Biochemist: The target is the Peptidase M10 metallopeptidase domain-containing protein from Pseudomonas, and both chains are numbered sequentially as shown.
Target sequence: MRHAAWANNSASRQPLTLYLVLHNDTSHHGTQELRQDYFAWLIKDLESFTGRYVRLAFIRDVPGLTDFAYQSDDVDETYYAWKNRMDRYVIDNGLERNATTKYLLLTQNRINSKTLGASTDKSYTGIASLETFAIPAHELGHMLGGTHEAAEVI
Starting binder, our first baseline: ELTEDERRVFRAFERFVERASRRVARILRRAFRRMRRAIRSGRGEEFRDRQGRPLYDAVLRETGDEATVLSYMVTFIRFFHALSLLFRRRQ

Predicted complex (target, then binder):
Amino acid sequence: MRHAAWANNSASRQPLTLYLVLHNDTSHHGTQELRQDYFAWLIKDLESFTGRYVRLAFIRDVPGLTDFAYQSDDVDETYYAWKNRMDRYVIDNGLERNATTKYLLLTQNRINSKTLGASTDKSYTGIASLETFAIPAHELGHMLGGTHEAAEVI
Amino acid sequence: ELTEDERRVFRAFERFVERASRRVARILRRAFRRMRRAIRSGRGEEFRDRQGRPLYDAVLRETGDEATVLSYMVTFIRFFHALSLLFRRRQ
Repeated sequence: MRHAAWANNSASRQPLTLYLVLHNDTSHHGTQELRQDYFAWLIKDLESFTGRYVRLAFIRDVPGLTDFAYQSDDVDETYYAWKNRMDRYVIDNGLERNATTKYLLLTQNRINSKTLGASTDKSYTGIASLETFAIPAHELGHMLGGTHEAAEVI
Repeated sequence: ELTEDERRVFRAFERFVERASRRVARILRRAFRRMRRAIRSGRGEEFRDRQGRPLYDAVLRETGDEATVLSYMVTFIRFFHALSLLFRRRQ
């Protein structure tokens, strides 16, 4: 059966879906600003190198999720507490959990004086501070399985 | 002649592909050489737009695993950015 490429740009593959969970302390950031300034450059590259449409979805103003207390000197404990909160929300709302769906908490401030974001390799969720334009894309890269070698030479 | 920054990128790229199978590593090295030439000549976006999806498809055929292919492609994108930044400074 011939694929009809004109039907849509992602007809043969499911999208890469990124849920951007906006911490309550980021309320002064507009979603168009975040899309344009933090993610647009990465989306272009992801679509070209994966052949997948990249879908951004924003989650904000959710009690028990977007008010998560993320500032801490214990980054590992904080990351897993966040992961547990995100897990519960994903289950309760019937959201996707698969290799092409990622959930990134965006925060106004860093986790602590040494740590601007947290994720694990190929994890479905992470935390990234908006203090530096590069941090959200860096954490997303880890969640998608990108390794540090390339990032270390930038 | 390679600059020190170029040597760092090449060493980092080799560390990355050493973890891949021989077939996948061969595919990634060929793509890296083509990408470097394109970026150096100001055609990096053309390479991305024309060769990104074929690279994805080639690696997917060898691995058969979606998460693995995404990992390789995200890492390759990071090298694309590193080289783009490096050669932009030289303009």
Every structure and every binding outcome we discuss is computed, and none has been measured. The first design combines A67V and S71G, both in the binder's helix 4. In the baseline, A67 sits lightly against the target's K122, while the S71 side chain hydrogen-bonds to the backbone of the target's G145. What happens?

Structural biologist: The design is predicted to bind more tightly, so it becomes the baseline. V67 now packs against the target's A99 and L144, and G71 keeps only light contact with G141, L144 and G146. The larger nonpolar side chain at 67 probably helps, but the whole pose shifts and the two mutations came together, so neither can be credited alone.

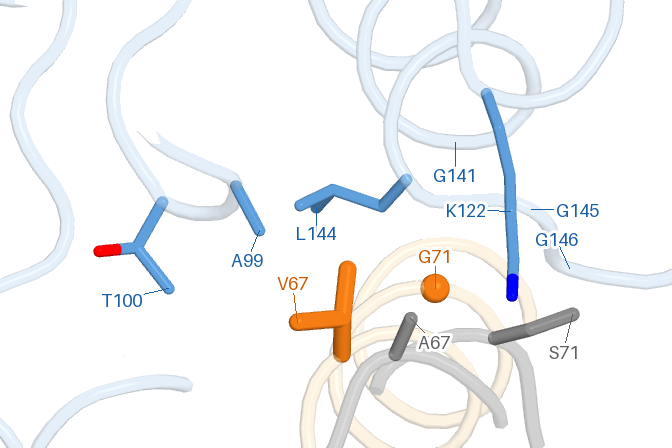
Close-up of A67V and S71G, with the old side chains in gray, the new ones in orange and the target's residues, including A99, K122, L144 and G145, in blue. Here and below, any dashes link polar atoms that lie close in one sampled model; a bond that most other predictions lack is treated as absent in the text.

Biochemist: Next come V9W in helix 1 and R89L near the end of helix 4. Both V9 and R89 lie at the edge of the interface, just within reach of the target's I154. How does that design fare?

Structural biologist: Computed binding goes down sharply, and the baseline stays. W9 packs on the target's V153, while L89 finds no lasting partner. Those contacts don't account for so large a drop.

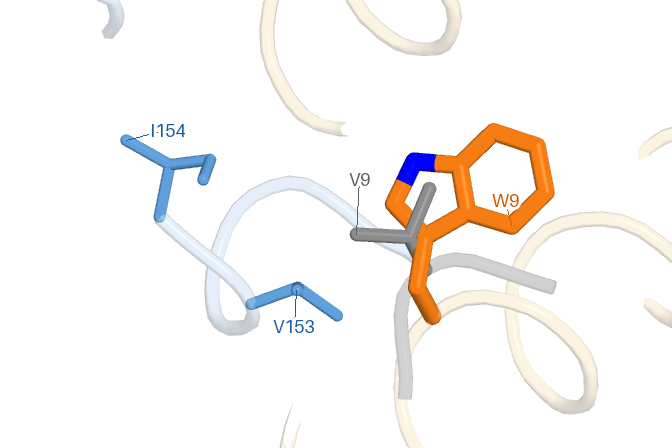
Close-up of V9W beside the target's V153 and I154.

Biochemist: Now three mutations: G52P in helix 3, with V67A and I77F in helix 4. G52 has no steady partner on the target. V67 packs on A99 and L144, and I77 fills a largely nonpolar patch made by W41, L42, D45, L46 and F49.

Structural biologist: This design is far inferior by the score and is dropped. The model doesn't settle on a trustworthy pose, so there are no new contacts to read. One plausible cause is P52, since proline fits poorly inside a helix, but the other two mutations can't be cleared.

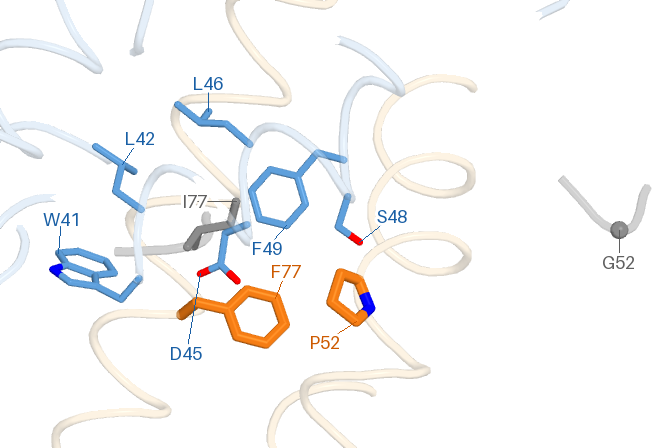
Close-up of G52P and I77F, with the target's W41, L42, D45, L46 and F49 among the residues drawn.

Biochemist: What about Y56S in helix 3 with L70W and Y72S in helix 4? Y56 packs on the target's T50, L70 on T50, R52 and L144, and Y72 on G146 and T147.

Structural biologist: The modelled interface deteriorates badly, so the baseline is unchanged. W70 actually spreads over more of the target, including P15, L16, L46 and V54, and S56 hydrogen-bonds to the backbone of F49 and T50. S72, however, touches nothing steadily. Losing the tyrosine's packing on G146 and T147 may outweigh those gains, though the trio can't be separated.

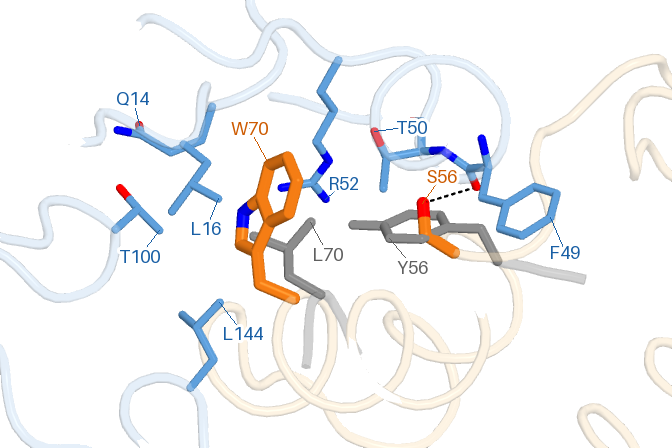
Close-up of Y56S and L70W, with the target's L16, F49, T50, R52 and L144 among the residues drawn.

Biochemist: The next design carries Y72F, I77D and L85Y, all in helix 4. Y72 again covers the target's G146 and T147, I77 sits in the W41, L42, D45, L46 and F49 patch, and L85 packs on F133.

Structural biologist: It is predicted to bind much more weakly, and it isn't kept. No reliable pose emerges. I77D looks the most troublesome on chemistry: it would put a negative charge among nonpolar side chains and near the target's own acid, D45. That remains an inference, given three mutations at once.

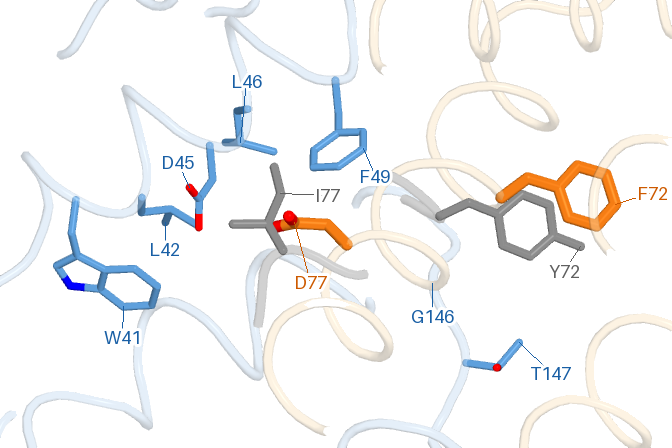
Close-up of Y72F and I77D, with the target's W41, L42, D45, L46, F49, G146 and T147.

Biochemist: Y72F returns, this time with D65S in the loop before helix 4. D65 forms a salt bridge with the target's K122, and Y72 still packs on G146 and T147.

Structural biologist: The pair is predicted to diminish binding by a wide margin, leaving the baseline in place. Again the predicted pose is too uncertain to interpret. Serine has no charge with which to answer K122, which may be part of the problem, but Y72F could contribute too.

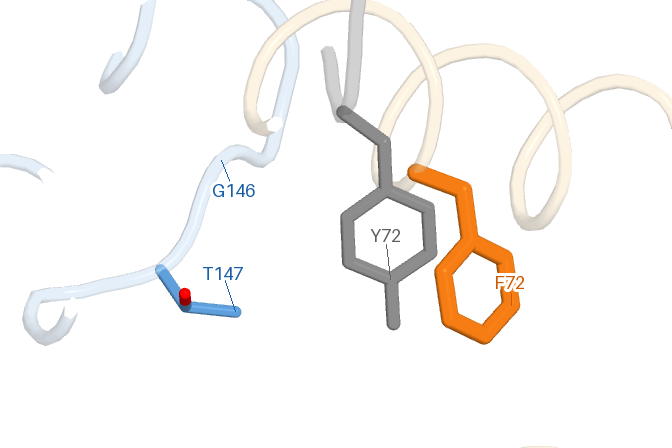
Close-up of Y72F beside the target's G146 and T147.

Biochemist: Then R15K in helix 1, with Y72Q and A82W in helix 4. R15 makes slight contact with the target's H148 and E149, Y72 packs on G146 and T147, and A82 lies close to I154.

Structural biologist: By the score this one is far inferior, and the baseline holds. There is no dependable placement to examine. Tryptophan is much bulkier than alanine and may not fit at 82, but that is a guess about one mutation of three.

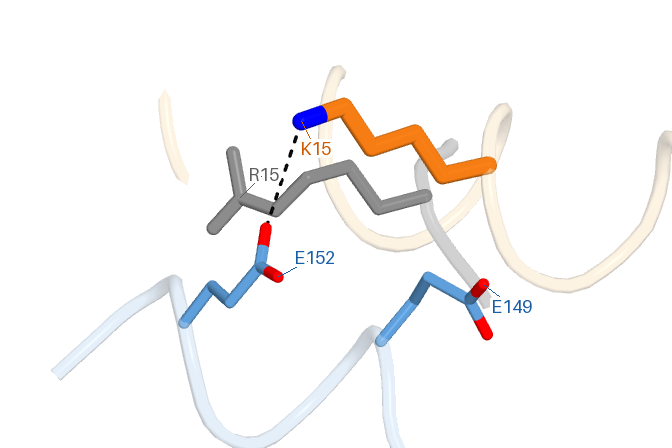
Close-up of R15K beside the target's E149 and E152.

Biochemist: Consider A12T in helix 1 with Y56L in helix 3. A12 is only lightly in contact with the target's E149, and Y56 packs on T50.

Structural biologist: Computed binding falls heavily, so neither mutation is carried forward. The model is unsure where the binder sits, and the cause stays open. Leucine does lack tyrosine's ring and hydroxyl, which may matter at 56.

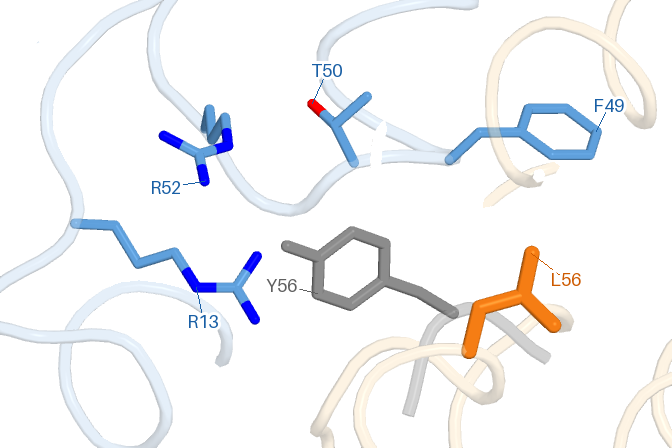
Close-up of Y56L, with the target's R13, F49, T50 and R52.

Biochemist: Here is a single mutation, R78M in helix 4. R78 packs on the target's W41, A137 and H138, and also hydrogen-bonds to H138.

Structural biologist: The design is superior by the score and becomes the baseline. M78 gives up the hydrogen bond but keeps the packing on W41, A137 and H138, and adds A150, A151 and I154. An uncharged, flexible side chain probably suits this mostly nonpolar surface better than arginine does. With one mutation, the gain belongs to it.

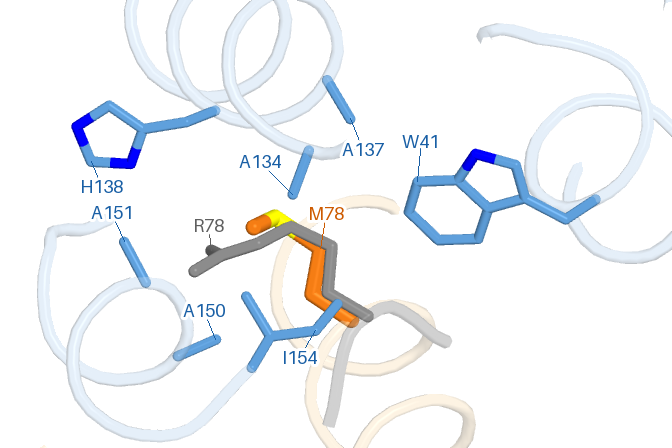
Close-up of R78M, with the target's W41, A137, H138, A150, A151 and I154 among the residues drawn.

Biochemist: On that baseline, A12N is paired with V67I. A12 now packs on the target's V153, and V67 on A99, K122 and L144.

Structural biologist: The pair is predicted to bind far more weakly, and the baseline stays. N12 turns to E152, while I67 keeps A99 and L144 but loses K122. The binder's V9 also lets go of V153. Polar asparagine is probably a poor substitute for alanine beside that valine, although V67I may share the blame.

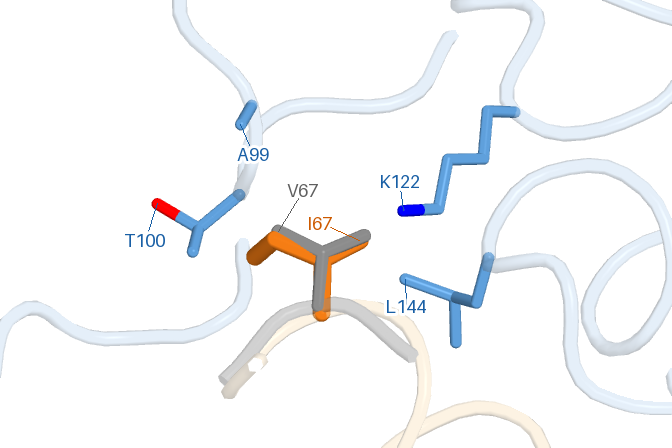
Close-up of V67I, with the target's A99, T100, K122 and L144.

Biochemist: F16L in helix 1 is next, together with R61H at the end of helix 3. F16 packs on the target's T147 and E149. R61 has no steady contact.

Structural biologist: The modelled interface deteriorates markedly, and the design is set aside. L16 holds on to T147 but not E149, and H61 is as free of the target as R61 was. Leucine offers less surface than phenylalanine, which fits the lost contact, though the pair was never split.

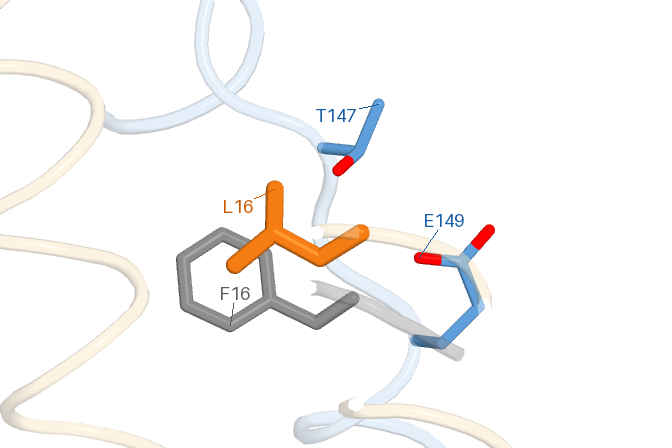
Close-up of F16L beside the target's T147 and E149.

Biochemist: Position 16 changes again, as F16M, alongside D65V in the loop. The old residues pack on the target's T147 and E149, and bridge to K122, respectively.

Structural biologist: Computed binding goes down by a large amount, so the baseline is retained. The pose can't be trusted in detail. D65V removes the charge that pairs with K122, a likely cost, but F16M changes at the same time.

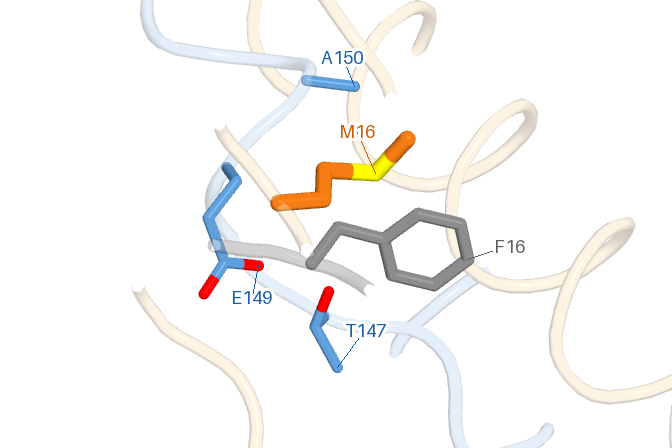
Close-up of F16M, laid onto the earlier design's pose, with the target's T147, E149 and A150.

Biochemist: M78Y stands alone. M78 packs on the target's W41, A137, H138, A150, A151 and I154.

Structural biologist: This mutation is predicted to diminish binding strongly, and M78 remains. Y78 hydrogen-bonds to the backbone of A137 and packs on H138, but the other contacts of M78 disappear. The rigid ring apparently can't cover the patch as the flexible methionine does.

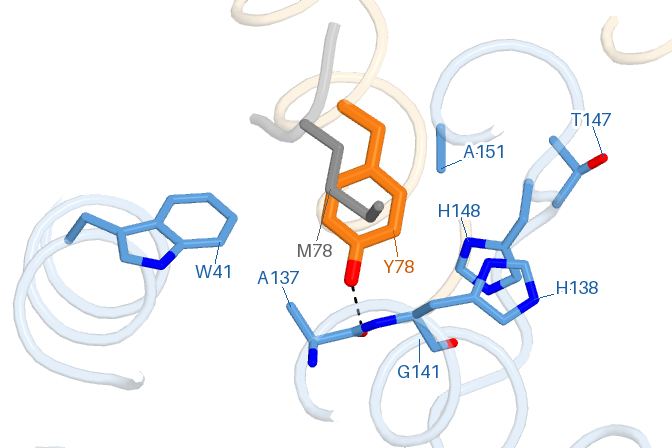
Close-up of M78Y, with the target's W41, A137, H138 and A151 among the residues drawn.

Biochemist: Now E45D in helix 3 and T75P in helix 4. E45 sits near the target's K44 and F49, and the T75 side chain hydrogen-bonds to the backbone of T147.

Structural biologist: The design is far inferior by the score, and the baseline is unchanged. No firm pose is available. Proline can't make threonine's side-chain hydrogen bond and tends to disturb a helix, so T75P is the likelier culprit, without proof.

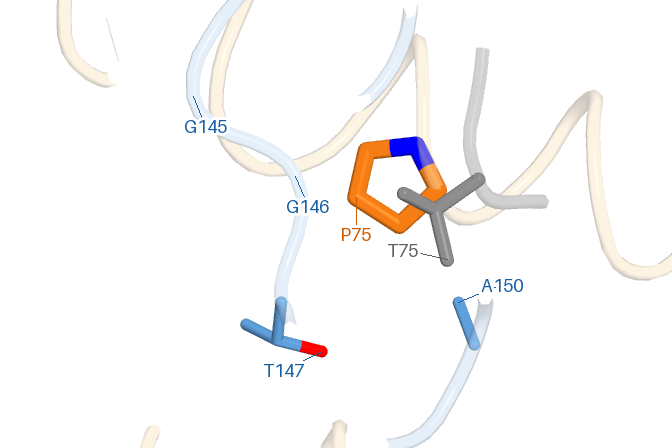
Close-up of T75P, with the target's G145, G146, T147 and A150.

Biochemist: A12G is another lone mutation. A12 packs on the target's V153.

Structural biologist: It is predicted to bind more weakly, a clear loss though not a drastic one, and A12 stays. G12 has only a faint contact with E149, and the binder's R19 loses its salt bridge to that same residue. Glycine has no side chain to pack on V153, and it may also loosen the helix.

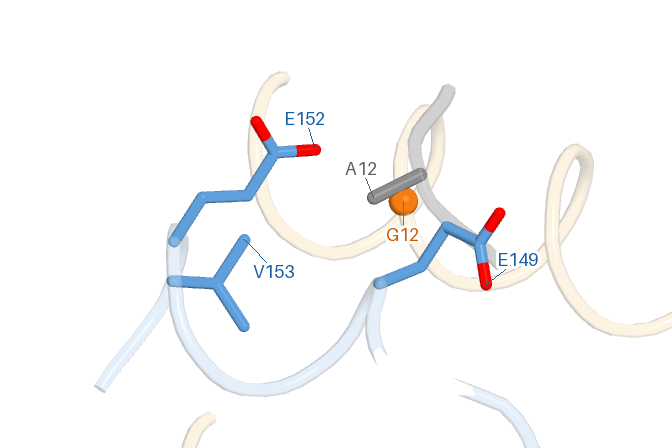
Close-up of A12G, with the target's E149, E152 and V153.

Biochemist: Next, A20I, just after helix 1, and T68R in helix 4. A20 doesn't touch the target, while T68 hydrogen-bonds to K122.

Structural biologist: The pair is predicted to boost binding, and it becomes the baseline. I20 still makes no contact. R68 forms a salt bridge with the target's D121 and its side chain hydrogen-bonds to the backbone of G145, despite lying near the like-charged K122. The new charge pairing probably helps, but A20I hasn't been tested apart from it.

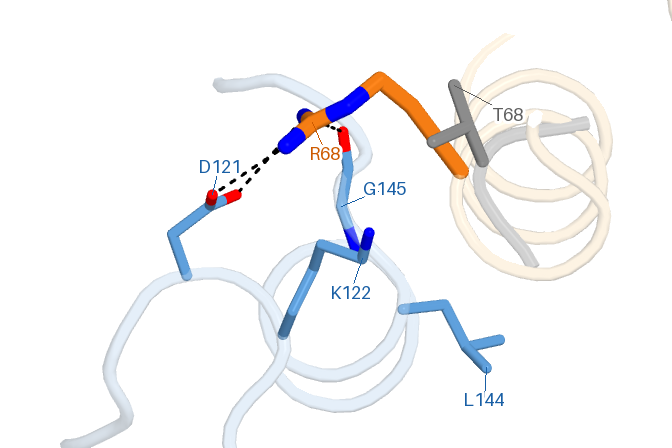
Close-up of T68R, with the target's D121, K122, L144 and G145.

Biochemist: Three helix 4 mutations follow: G71N, V74T and A82S. G71 skims the target's G141, L144, G145 and G146, V74 packs on L46 and G141, and A82 on V153 and I154.

Structural biologist: Computed binding drops steeply, and none of the three is kept. The predicted placement is too uncertain to yield contacts. All three swaps make the surface more polar where it meets largely nonpolar parts of the target, a reasonable but unproven explanation.

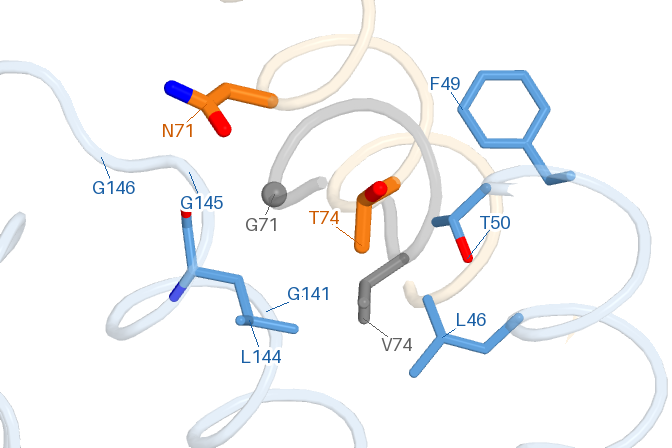
Close-up of G71N and V74T, with the target's L46, G141, L144, G145 and G146 among the residues drawn.

Biochemist: The last design has F16W in helix 1, R48K in helix 3 and H81K in helix 4. F16 packs on the target's E149, the R48 side chain hydrogen-bonds to the backbone of S48, and H81 packs on W41, F133 and I154.

Structural biologist: The modelled interface improves, and all three mutations are carried forward. W16 reaches T147 as well as E149. K48 packs on D45 and F49 and forms a salt bridge with D45. K81 keeps W41 and F133 but loses I154. The broader aromatic surface and the new charge pair plausibly help, with the credit shared among the three.

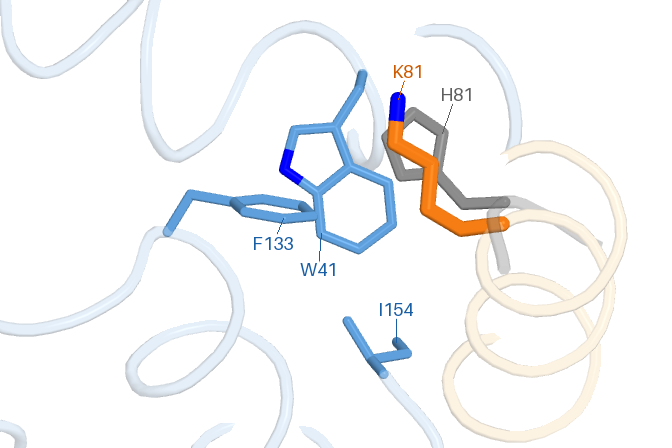
Close-up of H81K, with the target's W41, F133 and I154.

Biochemist: So which design finishes best, and how far has it come?

Structural biologist: This last one is the overall best, and it is predicted to bind far more tightly than the starting design. It carries F16W, A20I, R48K, A67V, T68R, S71G, R78M and H81K.
Final binder: ELTEDERRVFRAFERWVERISRRVARILRRAFRRMRRAIRSGRGEEFKDRQGRPLYDAVLRETGDEVRVLGYMVTFIMFFKALSLLFRRRQ

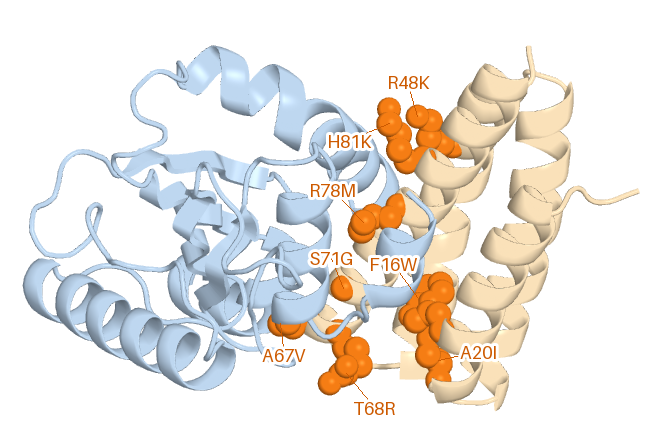
The whole final complex, with the target in pale blue, the binder in pale orange and the side chains that differ from the start as orange spheres.

Biochemist: What does this target want from a binder?

Structural biologist: The predictions favor a nonpolar core along helix 4. I77 fills the patch around the target's W41, L42, L46 and F49, V74 packs nearby, and V67 meets A99 and L144. Designs that changed any of these to something else scored far worse, but always with other mutations present. M78 has the firmest support: alone, methionine beat arginine, and tyrosine was much worse than methionine.

Biochemist: And helix 1?

Structural biologist: Small A12 is favored against V153. Glycine alone weakened predicted binding, and threonine and asparagine appeared only in failing pairs. Position 16 seems to want a broad aromatic: tryptophan came in with a winning group, while leucine and methionine sat in losing pairs.

Biochemist: Where does charge belong?

Structural biologist: Around the rim, opposite its partner. In the final model, D65 pairs with the target's K122, R68 with D121, K48 with D45, and R15 and R19 with E152 and E149. Losing D65 went with large drops both times, though never alone.

Biochemist: What should a designer avoid?

Structural biologist: The predictions count against proline within helices 3 and 4, and an acid at 77 beside D45. Replacing Y72 is also risky: serine, phenylalanine and glutamine all appeared in much weaker designs, though always in company. At A82, both bulky tryptophan and polar serine came with steep losses, again in groups. Those mixed cases are cautions, and testing each mutation singly would sharpen them.